The target is a terminase from a viral metagenome, possibly a single domain of the protein.

Target sequence: MALKRQVQATLPAKKDKDGKFLPNREKDQVALVTIVDGETAAEQIKLFGDEAVKSNAASNWDVTIQAAIRRGLSAGKTQAQIQEELKDAKMGVKMSGGRVDTLNAFLAGFASATPEDQAKMVAELKKKAAALAK

Starting minibinder sequence: MSLEEKLELVREIRILINGLRYGERLIIRRVREAIREGESKEFIRAIIENYLELKEIFIEEIRFLTDKILNN

In silico complex, binder last:
Amino acid sequence: MALKRQVQATLPAKKDKDGKFLPNREKDQVALVTIVDGETAAEQIKLFGDEAVKSNAASNWDVTIQAAIRRGLSAGKTQAQIQEELKDAKMGVKMSGGRVDTLNAFLAGFASATPEDQAKMVAELKKKAAALAK
Amino acid sequence: MSLEEKLELVREIRILINGLRYGERLIIRRVREAIREGESKEFIRAIIENYLELKEIFIEEIRFLTDKILNN
């Protein structure tokens, strides 16, 4: 089954080494694009084909594994140690984009906060939820 | 409500459920750290109770989204 969803990207402001903003980089810029997607991998295969879906998943998994390899190398581990640690790595479910990042940042902040601040955060969420129900 | 709009709400529910899993891991880790550091029982209880209240807010949102899907 096909669905439409939005993808957002932010292009941050950027300065050169002299502190001058690069052309067209004076402020953060945001844009959204609506694309067609599948709700499941099976629907994506129907829309785009098996090879398109498989190659994108493998590319993303490669990036994840490469990051793990670099962390091992940075920690001084040998090729054999890294191979052993990653021999049973399995592709996992990835969470979606920016909304997920915001939620995870909130949850991390909540977990690390004092109990007093946690209670304030809960109270504020309850207030917002009550306001939105109207 | 269109089928596409309903499926978007299902996606939102999935985000909330996965958020609860992540939050639970973090809170359990925090409680273990508090025990190791010798924090009071009142401190540890408050962390747990605050998370339970947060969890209830997420559950109520999930119920709201479910009702919206089923009744429209």

All structures and binding effects described here are predicted by a model, and none is an experimental finding.

The first round makes F58M/E61M/F64L in the binder's second helix, where F58 touches target L103 while E61 and F64 make no lasting contact. The variant ranks higher and becomes the parent sequence. M58 still meets L103, M61 reaches target L125, A129 and L132, and L64 lies against L132 and A133. Extending the hydrophobic interface probably helps, though the changes share the credit.

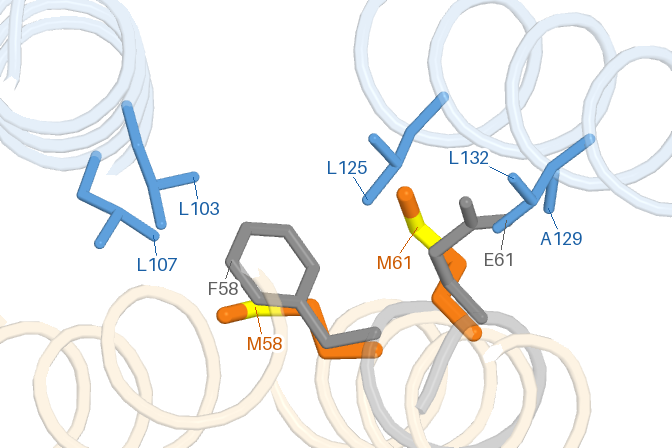
F58M and E61M near target L103, L107, L125, A129 and L132, with old side chains gray, new ones orange and target residues blue. Here and below, any dashes link polar atoms that lie close in one sampled model; some don't hold up in repeat predictions, and the text doesn't count them.

Round two tries E8Q/E12F/K68S. Binder E8 forms a salt bridge with target R99, which E12 only grazes, and K68 rests on target L132 and hydrogen-bonds to its backbone. The changes are predicted to be damaging. F12 leans on R99, but the E8 bridge is gone and serine seems too short to reach L132.

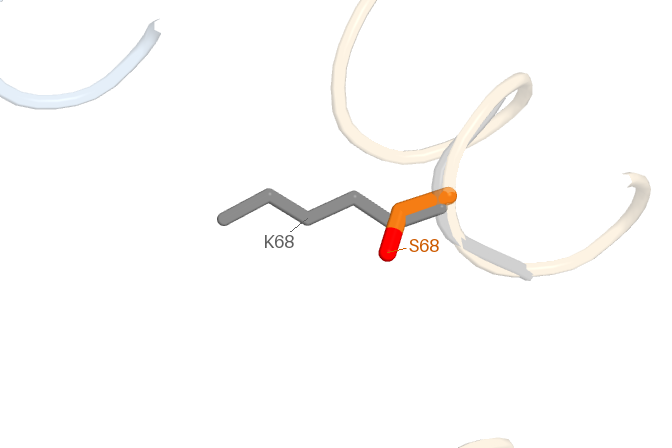
K68S, with no target residue close enough to be drawn.

Next comes L26F/E53Q/L54H. L26 touches target L107, A108 and A111, E53 touches V122, and L54 sits among F106, F110, V122 and L125. This variant falls far behind in the prediction. F26 shifts toward target M95 and N104, while Q53 and H54 keep their predecessors' partners. Burying a polar histidine among hydrophobic side chains is a plausible cost, as is the bulk of F26.

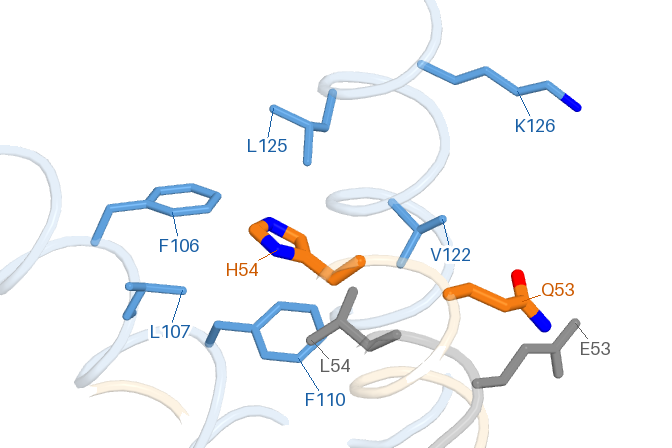
L54H and E53Q with target F106, L107, F110, V122, L125 and K126.

In L16P/R30A/Y51W, the outgoing L16 brushes target L103, R30 hydrogen-bonds to the backbone of target A111 and A113, and Y51 touches F110. Predicted binding diminishes sharply. W51 retains F110, but alanine cannot make the arginine's hydrogen bonds, and proline probably distorts the binder's first helix.

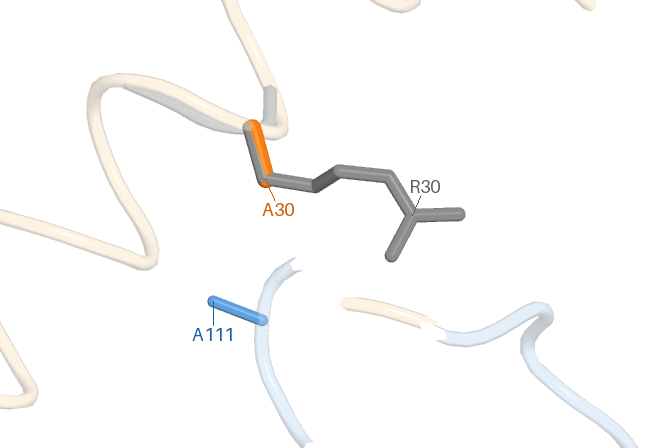
R30A beside target A111.

Round five, R29E/M58N, replaces residues touching target T40 and L103, respectively. It ranks lower. E29 leaves the target, N58 only skims L125, and binder L54 and M61 both lose L125. A short amide appears poorly suited to this nonpolar surface.

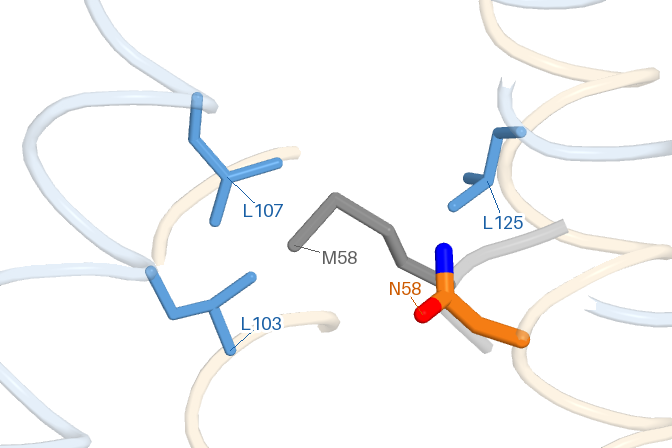
M58N with target L103, L107 and L125.

R29A/I57K again alters the neighbor of target T40, along with I57, which lies against target L125 and K126. By the model, this variant is less likely to bind. Both positions keep their partners, so contacts alone do not explain the decline, although the new lysine may be repelled by K126.

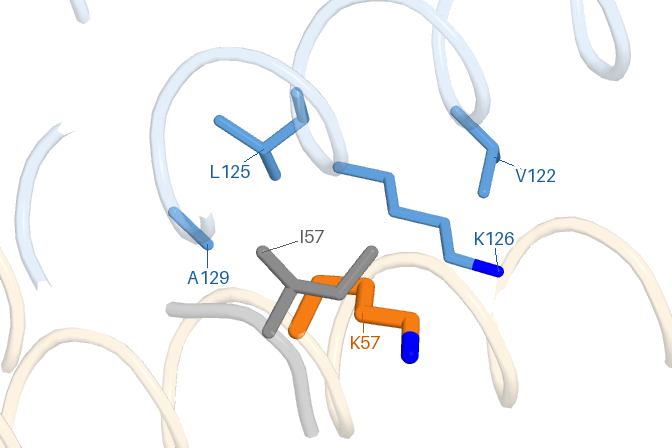
I57K with target V122, L125, K126 and A129.

Round seven combines E12Q/R29M/I57M, at residues that graze target R99, touch T40, and meet L125 and K126, respectively. It comes out behind in the prediction. Q12 and M29 make no lasting contact. M57 keeps its partners, but binder L54 loses V122 and L125, and M61 loses L125, suggesting a poorer fit along the second helix.

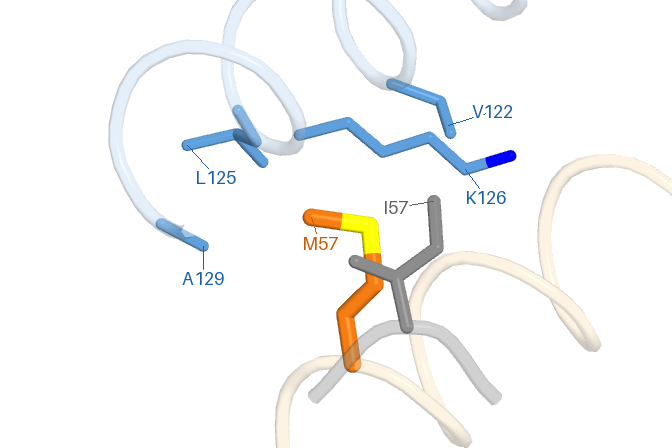
I57M with target V122, L125, K126 and A129.

I15F/I27K/M61L alters residues on both binder helices. I15 touches target R99, V100 and L103, I27 touches F110 and A111, and M61 spans L125, A129 and L132. The combination is predicted to diminish binding. F15 merely brushes L103, K27 disengages, and L61 holds only A129. Each site gives up nonpolar contact, and leucine may lack the reach of methionine.

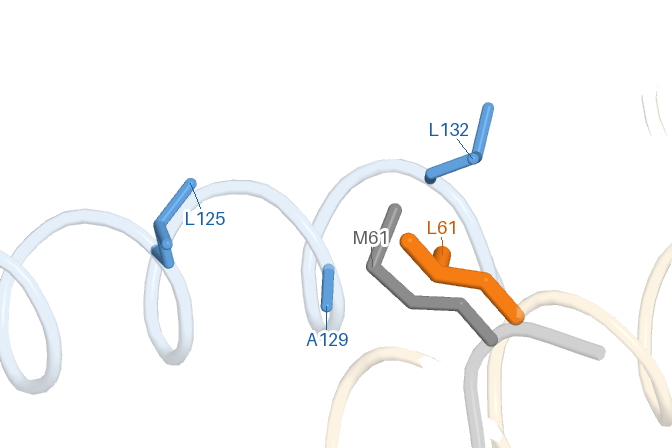
M61L with target L125, A129 and L132.

Round nine makes A46G/I57D, where A46 rests on target P115 and I57 on L125 and K126. The variant ranks lower, even though D57 gains a salt bridge with K126. G46 makes only glancing contact with P115 and Q118. Both new residues are poor helix formers, which may outweigh the charge pairing.

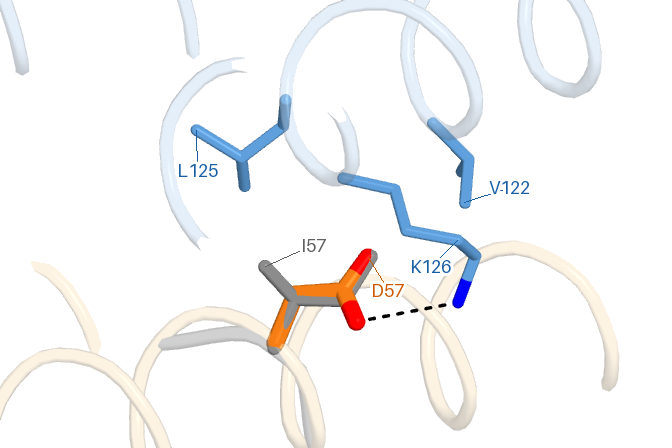
I57D with target V122, L125 and K126.

R29P/R30F/L65P replaces the residues that touch target T40, bond to the backbone of A111 and A113, and touch L132, respectively. The model finds it less likely to bind. F30 lies against target A111 and S112 without the hydrogen bonds, and neither proline engages the target. Lacking a backbone NH, the prolines probably also weaken both helices.

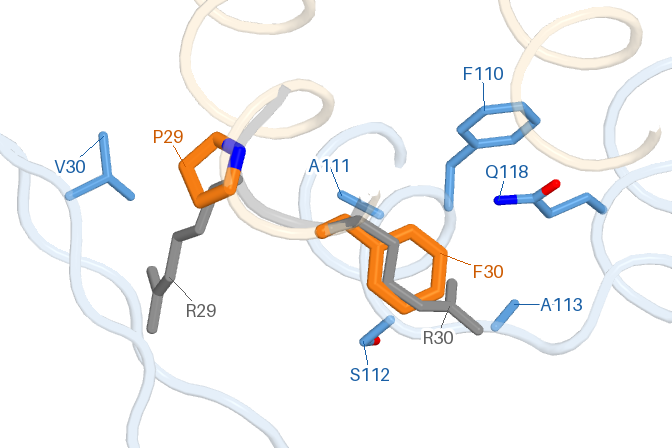
R30F and R29P with target V30, F110, A111, S112, A113 and Q118.

Round eleven tests G23L/I57V. G23 hardly reaches target L107, while I57 meets L125 and K126. The pair is predicted to be advantageous and enters the parent sequence. L23 touches target L107 and F110, V57 keeps the isoleucine's partners, and binder M58 now meets L107. Leucine plausibly fills a gap and steadies the helix, though its effect is not separated from the valine's.

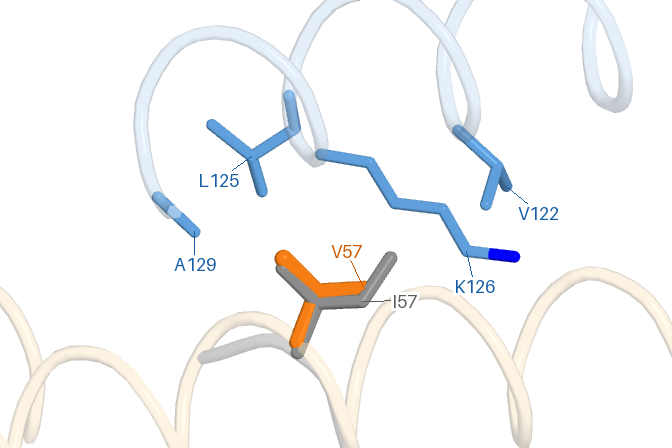
I57V with target V122, L125, K126 and A129.

L16K/V57T follows, with L16 at the fringe of target L103 and V57 against L125 and K126. These changes are predicted to be tolerated, ranking about level, and the parent sequence stays. Both positions keep their contacts, perhaps because threonine has nearly the shape of valine and position 16 is peripheral.

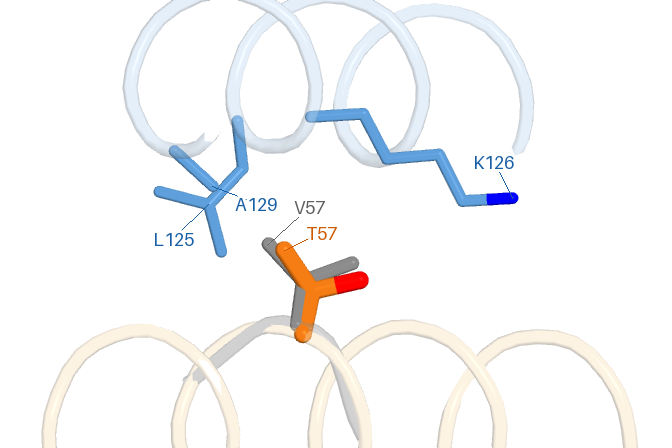
V57T with target L125, K126 and A129.

L16K/E53Q/V57T repeats that pair and also replaces E53, which touches target V122. The ranking is again essentially unchanged, and nothing is carried forward. Q53 still meets V122, so the charge at this position seems dispensable, and E53Q is unlikely to have caused the large drop in round three.

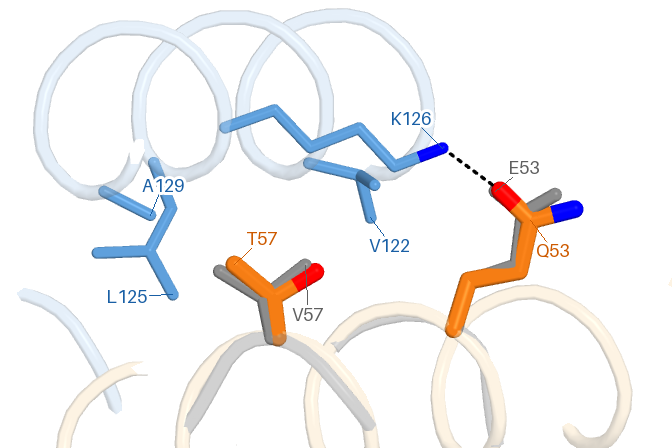
V57T and E53Q with target V122, L125, K126 and A129.

Round fourteen makes L3I/M58F/L64F. L3 is away from the interface, M58 touches target L107, and L64 touches L132 and A133. The variant comes out behind in the prediction. I3 remains uninvolved and F58 reaches L103, L107 and L125, but F64 loses L132, and binder L54 and M61 lose L125. The rigid rings may gain local contact at their neighbors' expense.

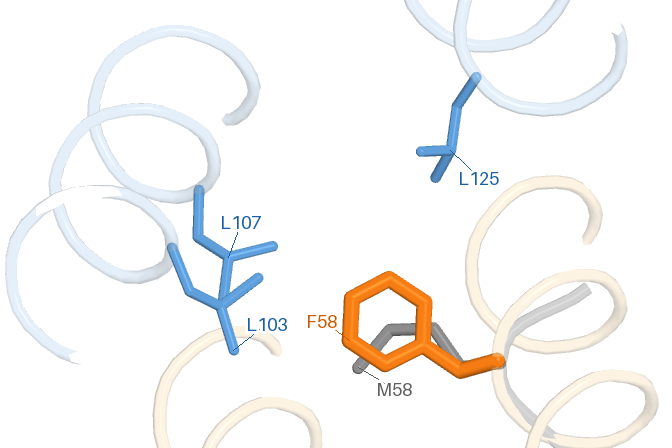
M58F with target L103, L107 and L125.

In I17K/E53Q/V57T, the outgoing I17 has no lasting target contact, E53 touches target V122, and V57 touches L125 and K126. The set is predicted to boost binding and becomes the parent sequence. Contacts are unchanged and do not explain the gain. The difference from round thirteen is that lysine replaces I17 instead of L16, so a more polar outer surface, retention of L16, or both may help.

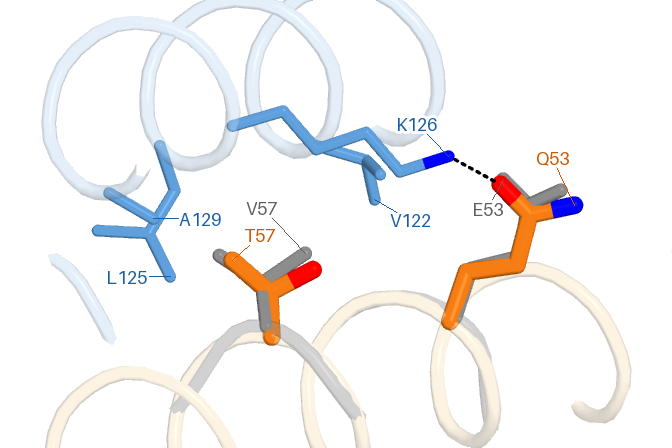
V57T and E53Q with target V122, L125, K126 and A129.

Round sixteen tries L16W/L23Y/Q53W. L16 grazes target L103, L23 touches L107 and F110, and Q53 touches V122. The variant ranks far lower. W16 reaches L103 and L125, and W53 keeps V122, but Y23 loses F110 and only skims L107, while binder I27 loses F110 and A111. The large rings probably crowd the interface.

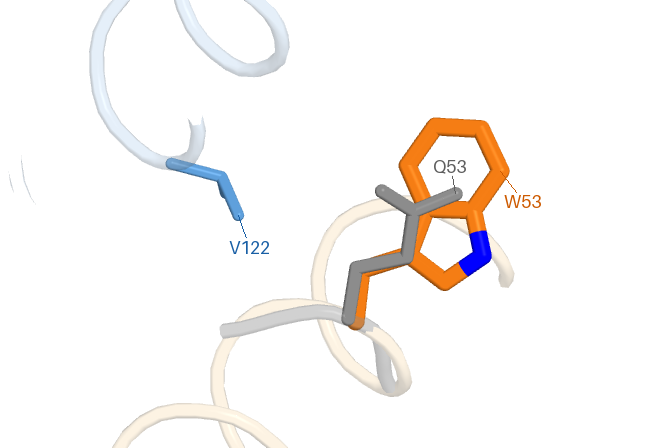
Q53W beside target V122.

The best design is that of round fifteen, carrying I17K/G23L/E53Q/I57T/F58M/E61M/F64L relative to the start. It ranks far higher than the starting minibinder, and its interface is predicted with confidence.

Final sequence: MSLEEKLELVREIRILKNGLRYLERLIIRRVREAIREGESKEFIRAIIENYLQLKETMIEMIRLLTDKILNN

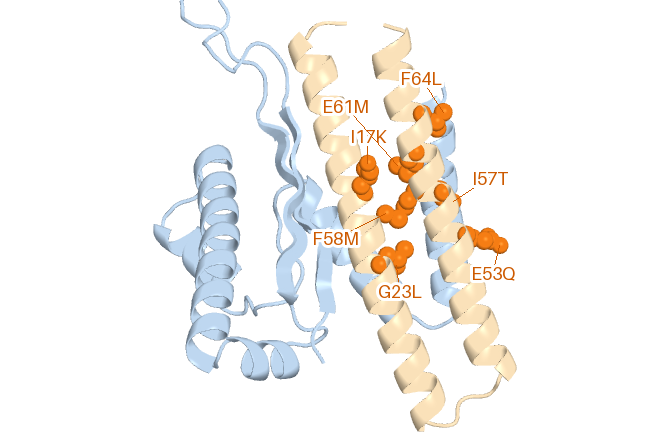
The final complex, with the target pale blue, the binder pale orange and side chains that differ from the start as orange spheres.

Against this target, the predictions favor a continuous, mostly aliphatic face across both binder helices. On the first, I15 covers target V100 and L103, Y22 meets N104 and L107, and L23, L26 and I27 together cover L107, F110 and A111. On the second, L54 sits among target F106, F110, V122 and L125, flexible methionines at 58 and 61 reach L107 and the stretch from L125 to L132, and L64 and L65 meet L132.

Hydrogen bonds border this face, from binder R30 to the backbone of target A111 and A113, from N50 to Q118 and the backbone of P115, and from K68 to the backbone of L132. Binder F43 and A46 rest on target P115. Position 53 accepts glutamate or glutamine, and position 57 does best with a compact, branched valine or threonine.

The predictions disfavor variants with prolines or added glycine in the helices, polar residues at 27, 54 or 58, charges at 57, aromatic rings at 15, 23, 26, 58 or 64, or loss of R29, R30 or K68. Because these changes come in combinations, each individual preference remains an inference.